# Designing a minibinder against the strand edge of an Actinomycetes dehydratase

The site on this Actinomycetes dehydratase posed two chemical problems at once. An exposed strand offered backbone hydrogen bonds amid acidic, histidine and aliphatic side chains, while neighbouring helices presented small, mostly nonpolar groups. A binder had to satisfy the polar edge and cover the helical surface. All structures here, and every gain, loss or unchanged result, were computed rather than measured.

Target sequence: MTDVHELAAALREHLGARGETATTEVERGALRSFARATGDPHPVHHGDVAPPTYVAALRAPLPDLPRPAEPFRSHLHTDDEIVLHQPIRAGDVLETVAELTDVFVKEGRVGPMLFTQVTFTTTRDGEPVSTVAWTEVEHA

Starting minibinder: SDDTITIRLRFTGAPSSGDASEPPSADARPAENDPRGEYWVVDTPAEVNGREQTIRVGYPRRR

Here is the predicted structure of the unmutated complex.
């Protein structure tokens, strides 16, 4: 049985850890496919401008982080917080990095629940474009 | 500044198994207008710049 508090303590030692940078070249066809798949109602998003939620699909490798001794029985993606500073357009070259930004435990009815937040930061030529804070909860 | 868009999403589906290729929630489904099968879609409550609405969000599917 995984000791959630012990794992959380280990994860806290890795706060701020970053994975390798991922590069995404934004293709017009990919943006249009995303807008069609999601049924976006705005004509501008069926051209060369990404819908704001497109950034939630940008990924980067996670840093190496402590793992539980046994896989958790429950895993839930609970929240995204997206902050978009600049529009994304076809032809952009984006760099994304994943960072462990929060770890905490809440006591629930079924026992301790491990909350982790990974934040994906995306830049274009070193300038801020977006952040996506991805929160998950796990428990035995 | 005022051009910043903030979106907060809260998923209410059943827990996943933790497989990265799995949908982000039990309510996620393959997109209908997606002949290449590239996306899971989910309709979820969201707060967009402080205003509540339901939006459809797409997430990559493996394959």
């Amino acid at each position: 049985m995984t000791d959630v508090h012990e794992l959380a303590a280990a994860l806290r030692e890795h706060l701020g850890a970053r994975g390798e940078t991922a590069t995404t070249e934004v293709e017009r066809g990919a943006l249009r496919s995303f807008a069609r798949a999601t049924g976006d109602p705005h004509p501008v998003h069926h051209g060369d401008v990404a819908p704001p939620t497109y950034v939630a699909a940008l990924r980067a490798p996670l840093p190496d982080l402590p793992r539980p001794a046994e896989p958790f029985r429950s895993h839930l993606h609970t929240d995204d917080e997206i902050v978009l500073h600049q529009p994304i357009r076809a032809g952009d070259v984006l760099e994304t990095v994943a960072e462990l930004t929060d770890v905490f435990v809440k006591e629930g009815r079924v026992g301790p629940m491990l909350f982790t937040q990974v934040t994906f930061t995306t830049t274009r030529d070193g300038e801020p474009v977006s952040t996506v804070a991805w929160t998950e909860v796990e428990h035995a | 500044s005022d051009d910043t868009i903030t979106i907060r999403l809260r998923f209410t589906g059943a827990p996943s198994s933790g497989d990265a290729s799995e949908p982000p929630s039990a309510d996620a489904r393959p997109a209908e207008n997606d002949p290449r099968g590239e996306y899971w879609v989910v309709d979820t409550p969201a707060e967009v710049n402080g205003r509540e609405q339901t939006i459809r969000v797409g997430y990559p599917r493996r394959r």

The 63-residue binder paired I5, I7, L9 and F11 with the backbone of target L84, I82, D80 and T78, respectively. Its third and fourth strands lay against the helices. Each variant was made from the running best, and all mutations were in the binder.

## 1. A14V/S25F

A14V/S25F ranked about level with the start and was not kept. In strand 2, V14 only grazed target H75 and L76. Loop residue S25 had lacked a steady partner, whereas F25 rested against target H77. Binder Y59 lost its contact with that histidine, so one aromatic contact may simply have replaced another.

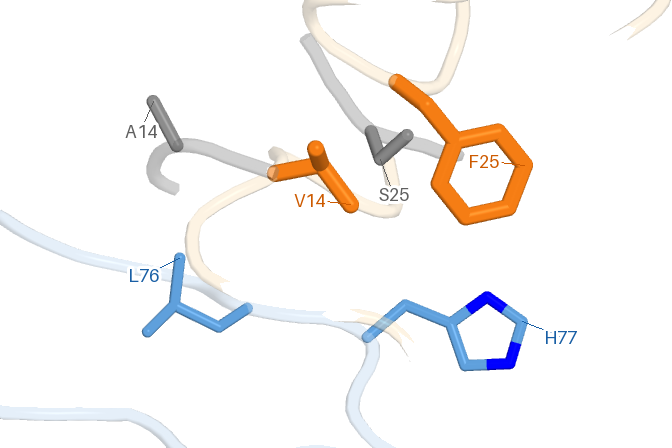
A14V/S25F beside target L76 and H77, with old side chains gray, new ones orange and target residues blue. These views use one predicted model apiece and draw its polar contacts as dashes; the description keeps to bonds found in a majority of the models.

## 2. T6V/Y39H

T6V/Y39H was predicted to be tolerated, leaving the start as the running best. In strand 1, exchanging threonine's hydroxyl for a methyl turned a glancing contact with target V83 into nonpolar packing. In strand 3, H39 retained tyrosine's contacts with target F34 and A37 and added S33. These extra contacts brought no evident advantage.

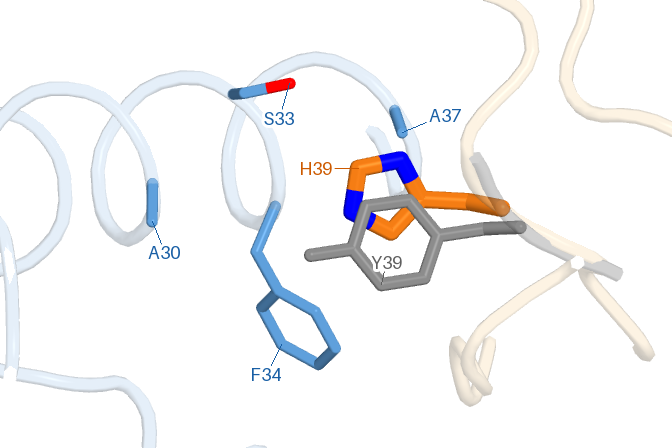
Y39H beside target A30, S33, F34 and A37.

## 3. S25F/Y39H

S25F/Y39H ranked better and became the running best. F25 again met target H77, and H39 again reached target S33. Meanwhile, binder F11 lost contact with target D79, and binder Y59 lost its interactions with target H77 and D80. Each mutation had already appeared in a neutral pair, and the contacts did not explain why this pairing helped.

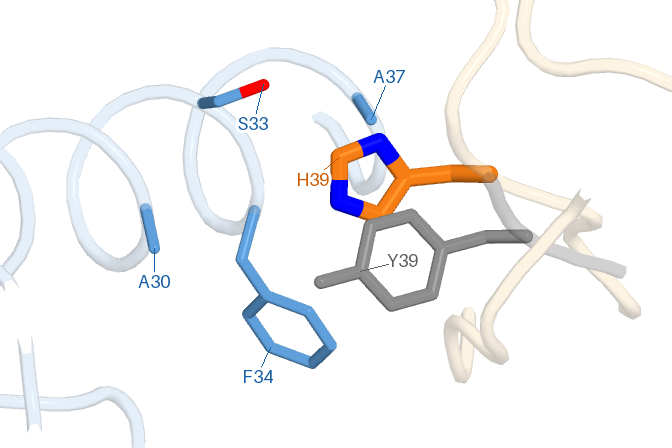
Y39H with target A30, S33, F34 and A37.

## 4. I5L/R8K/D34N/Y59H

I5L/R8K/D34N/Y59H was predicted to bind far worse and was discarded. In strand 1, I5 had contacted target P52 and L84, while R8 formed a salt bridge with target E81. Loop residue D34 had met target A37, and Y59 in strand 4 had met target A57. The variant could not be placed reliably, so no individual mutation could be blamed, however conservative each looked.

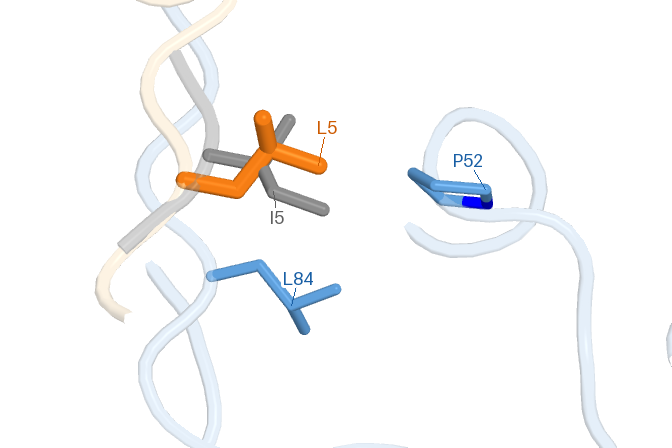
I5L near target P52 and L84.

## 5. A14V/G18R

A14V/G18R left the ranking essentially unchanged and was not adopted. Where A14 had made only slight contact, V14 formed a backbone hydrogen bond with target H77. R18 gave a previously unengaged loop position a salt bridge to target E136. The cost of ordering and desolvating arginine may have offset that attraction.

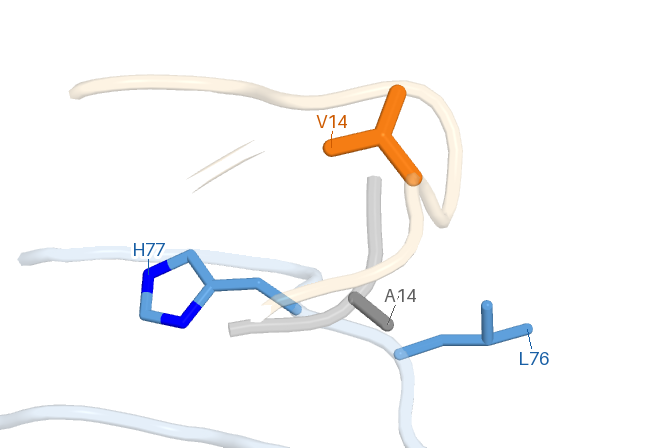
A14V near target L76 and H77, with the old binder laid onto the new pose.

## 6. N33E/D34L

N33E/D34L was predicted to be severely damaging and was dropped. These loop residues had rested against target R36 and A37, respectively. Glutamate might seem suited to arginine, and leucine to alanine, but no dependable binding arrangement emerged. The short polar originals may have helped shape the loop.

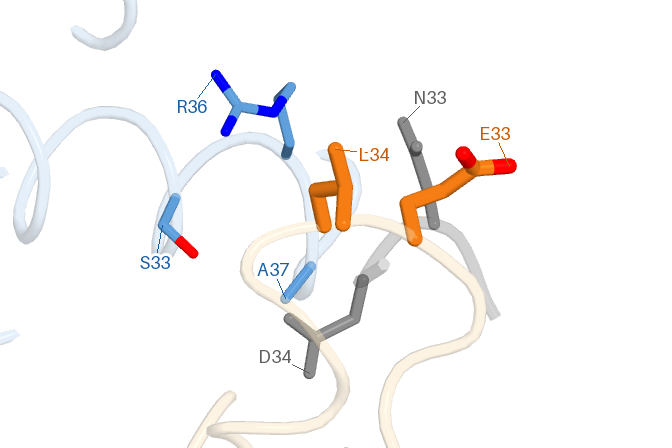
N33E/D34L near target S33, R36 and A37, with the variant laid onto the earlier design's pose.

## 7. T12V/V41A

T12V/V41A ranked far worse, so the running best stood. Loop position 12 lost its faint contact with target H77. In strand 3, V41 had packed against target T38, whereas the smaller alanine only skimmed target A37. Either reduced helix coverage or an altered loop could have contributed.

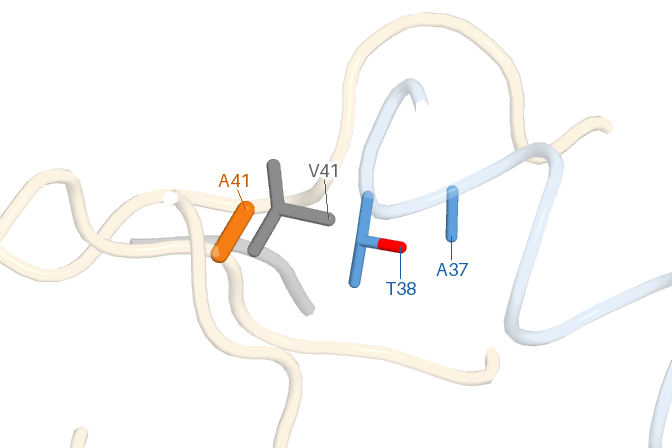
V41A beside target A37 and T38.

## 8. R10Q/F11M/F25Q/R56F

With R10Q/F11M/F25Q/R56F, the binder was predicted to bind much worse, and the variant was rejected. It removed the rings of F11, against target H77 and D80, and F25, against the same histidine. R10 had brushed target D79, and R56 in strand 4 had contacted target T38. Lost aromatic packing was a plausible cause, but the new placement was too uncertain to tell.

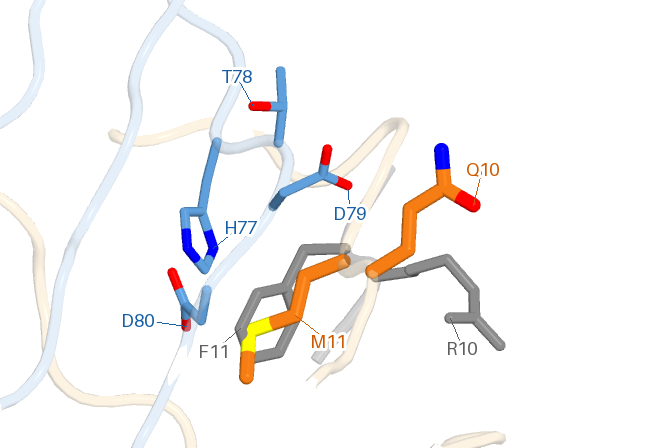
F11M/R10Q beside target H77, T78, D79 and D80.

## 9. T6V/R10N/A14V/G18R

T6V/R10N/A14V/G18R was predicted to be advantageous and was carried forward. V6 packed against target V83, V14 hydrogen-bonded to the backbone of target H77, and R18 paired with target E136. N10 lightly touched target T78 and D79. Binder T12 and S16 also gained backbone hydrogen bonds with target T78 and H75, suggesting more continuous strand pairing. Since A14V/G18R alone had been neutral, adding T6V/R10N made the difference, possibly in cooperation with that pair.

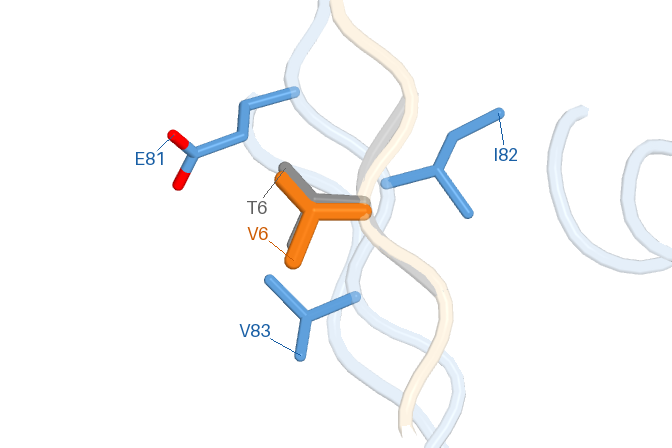
T6V beside target E81, I82 and V83.

## 10. F11Q/G13D/S16A/E38I

F11Q/G13D/S16A/E38I ranked much worse and was set aside. F11 had covered target H77 through D80, G13 and S16 had bonded to the backbone of target H77 and H75, and loop residue E38 had grazed target S33. No trustworthy complex remained. Losing the ring, or replacing flexible glycine with aspartate near an acidic strand, may have disrupted pairing.

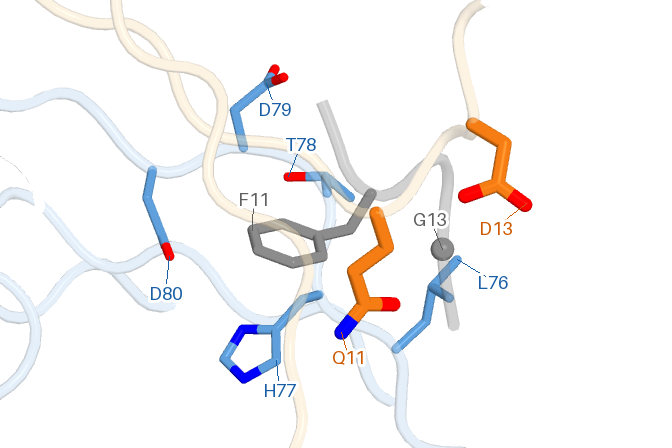
F11Q/G13D along target L76 through D80.

## 11. I7V/F25I

I7V/F25I was predicted to bind worse and was not retained. The shorter V7 kept the backbone bond to target I82 but lost the packing against it. F25 had lain against target H77 and W134, whereas I25 scarcely reached the histidine. Binder T12 also lost its bond to target T78. Both replacements may have been too small for their sites.

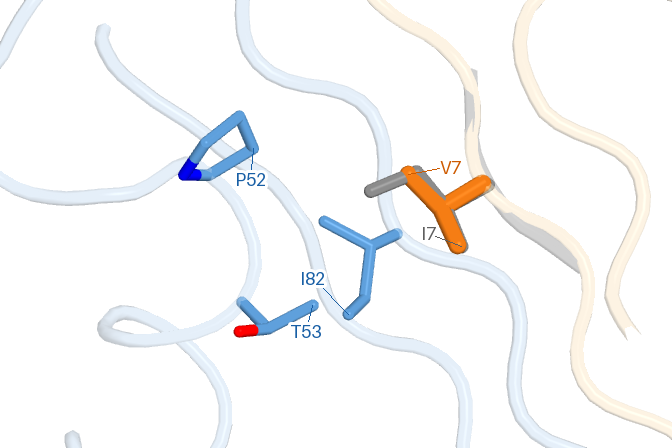
I7V near target P52, T53 and I82.

## 12. I7T/T12E/N33D/V41I

I7T/T12E/N33D/V41I ranked far worse and went no further. Position 7 switched backbone partners from target I82 to D80, while E12 met target L76 instead of bonding to T78. This suggested that the strand had slipped, perhaps because polar threonine anchored it poorly. A new salt bridge from D33 to target R36, and I41 packing against target A37 and T38, did not compensate.

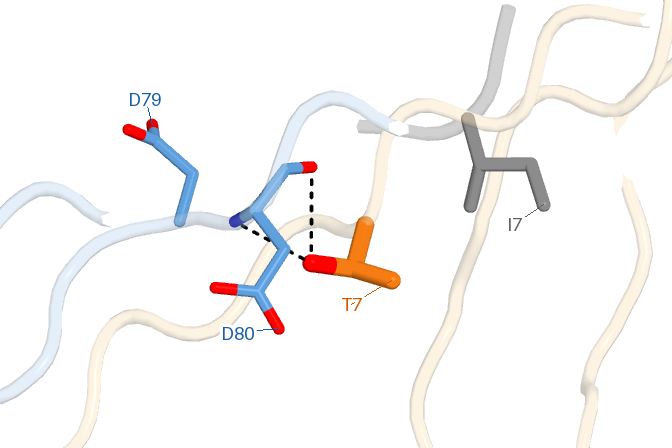
I7T near target D79 and D80, with the old binder laid onto the new pose.

## 13. R56D/Y59V

R56D/Y59V was predicted to be highly damaging and was abandoned. These strand 4 positions had contacted target T38 and A56, respectively, and the variant had no well-defined placement. Shorter side chains may have uncovered the helices, and the charge reversal may have been unfavorable at an acidic site.

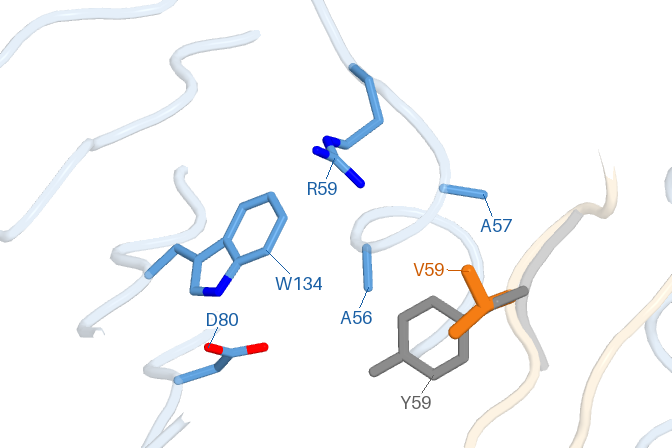
Y59V among target A56, A57, R59, D80 and W134.

## 14. T12G/E22K

T12G/E22K was predicted to bind better and became the running best. G12 preserved the backbone bond to target T78, while loop position 22 had no lasting target contact before or after. The contacts offered no explanation for the gain. Glycine may have eased the backbone geometry, or lysine may have complemented the target's negative charge from a distance.

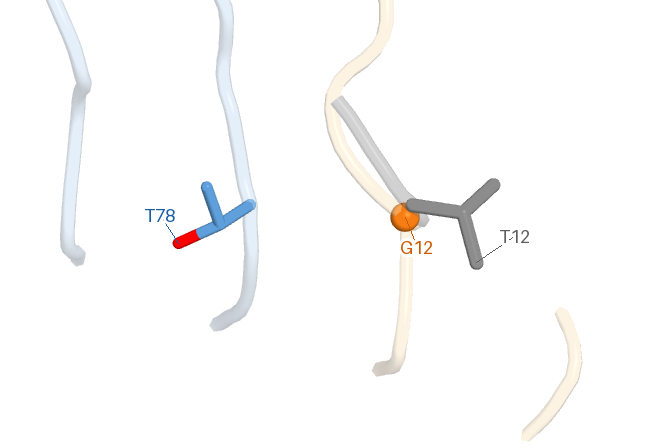
T12G beside target T78.

## 15. I7S/R8G/F11S/V41Y

I7S/R8G/F11S/V41Y ranked far worse, leaving the running best intact. It removed the side chains that packed against target I82, paired with target E81 and covered target H77 through D80. It also added bulk where V41 had only brushed target A37 and T38. No reliable pose resulted, consistent with strand pairing needing side-chain support.

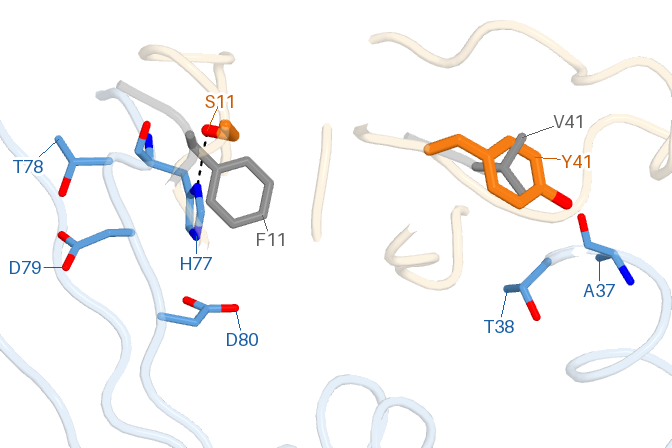
F11S/V41Y near target A37, T38 and H77 through D80.

## 16. P45N/T54V

P45N/T54V was predicted to be neutral and was not kept. Neither position, in strands 3 and 4 respectively, engaged the target steadily before or after mutation, which fitted the unchanged ranking.

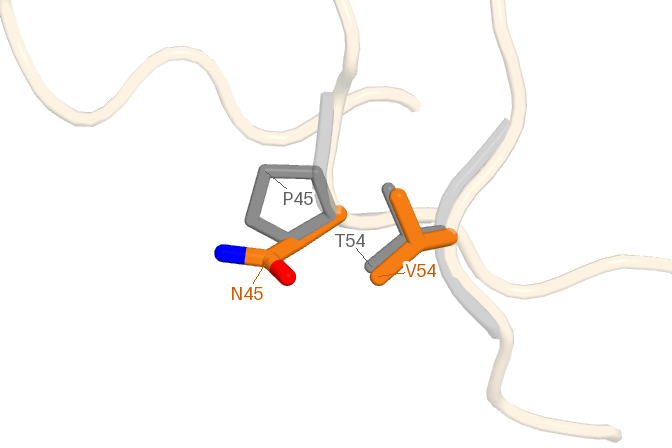
P45N/T54V, with no target residue close enough to be drawn.

## The resulting design and what the target favored

Variant 14 was the overall best. Carrying T6V/R10N/T12G/A14V/G18R/E22K/S25F/Y39H, it ranked far better than the start and had a confidently predicted interface.

Final sequence: SDDTIVIRLNFGGVPSSRDASKPPFADARPAENDPRGEHWVVDTPAEVNGREQTIRVGYPRRR

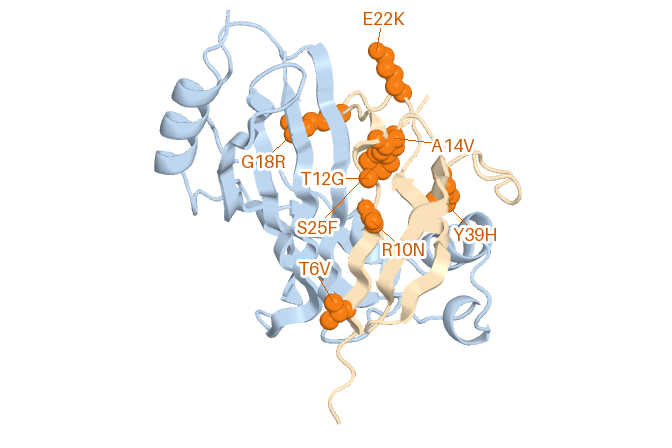
The whole final complex, with the target pale blue, the binder pale orange and side chains that differ from the start as orange spheres.

The predictions favored extended backbone pairing between binder positions 5 to 16 and target H75 through L84. Aliphatic I5, V6, I7 and L9 covered the strand's nonpolar end, while aromatic F11 and F25 met target H77. Positive R8 and R18 complemented target E81 and E136, and glycines at 12 and 13 appeared to suit the paired backbone. Against the helices, the favored binder had short polar N33 and D34, rings at H39 and Y59, and the long side chain of R56, with valine retained at 41.

The predictions argued against shrinking I7 or making it polar, removing the rings at 11, 25 or 59, and reshaping the loop at 33 and 34. Because mutations were always combined, these preferences remained inferences. An added salt bridge or packing contact did not reliably improve predicted binding, and the improved variants all preserved the alignment of the paired strands.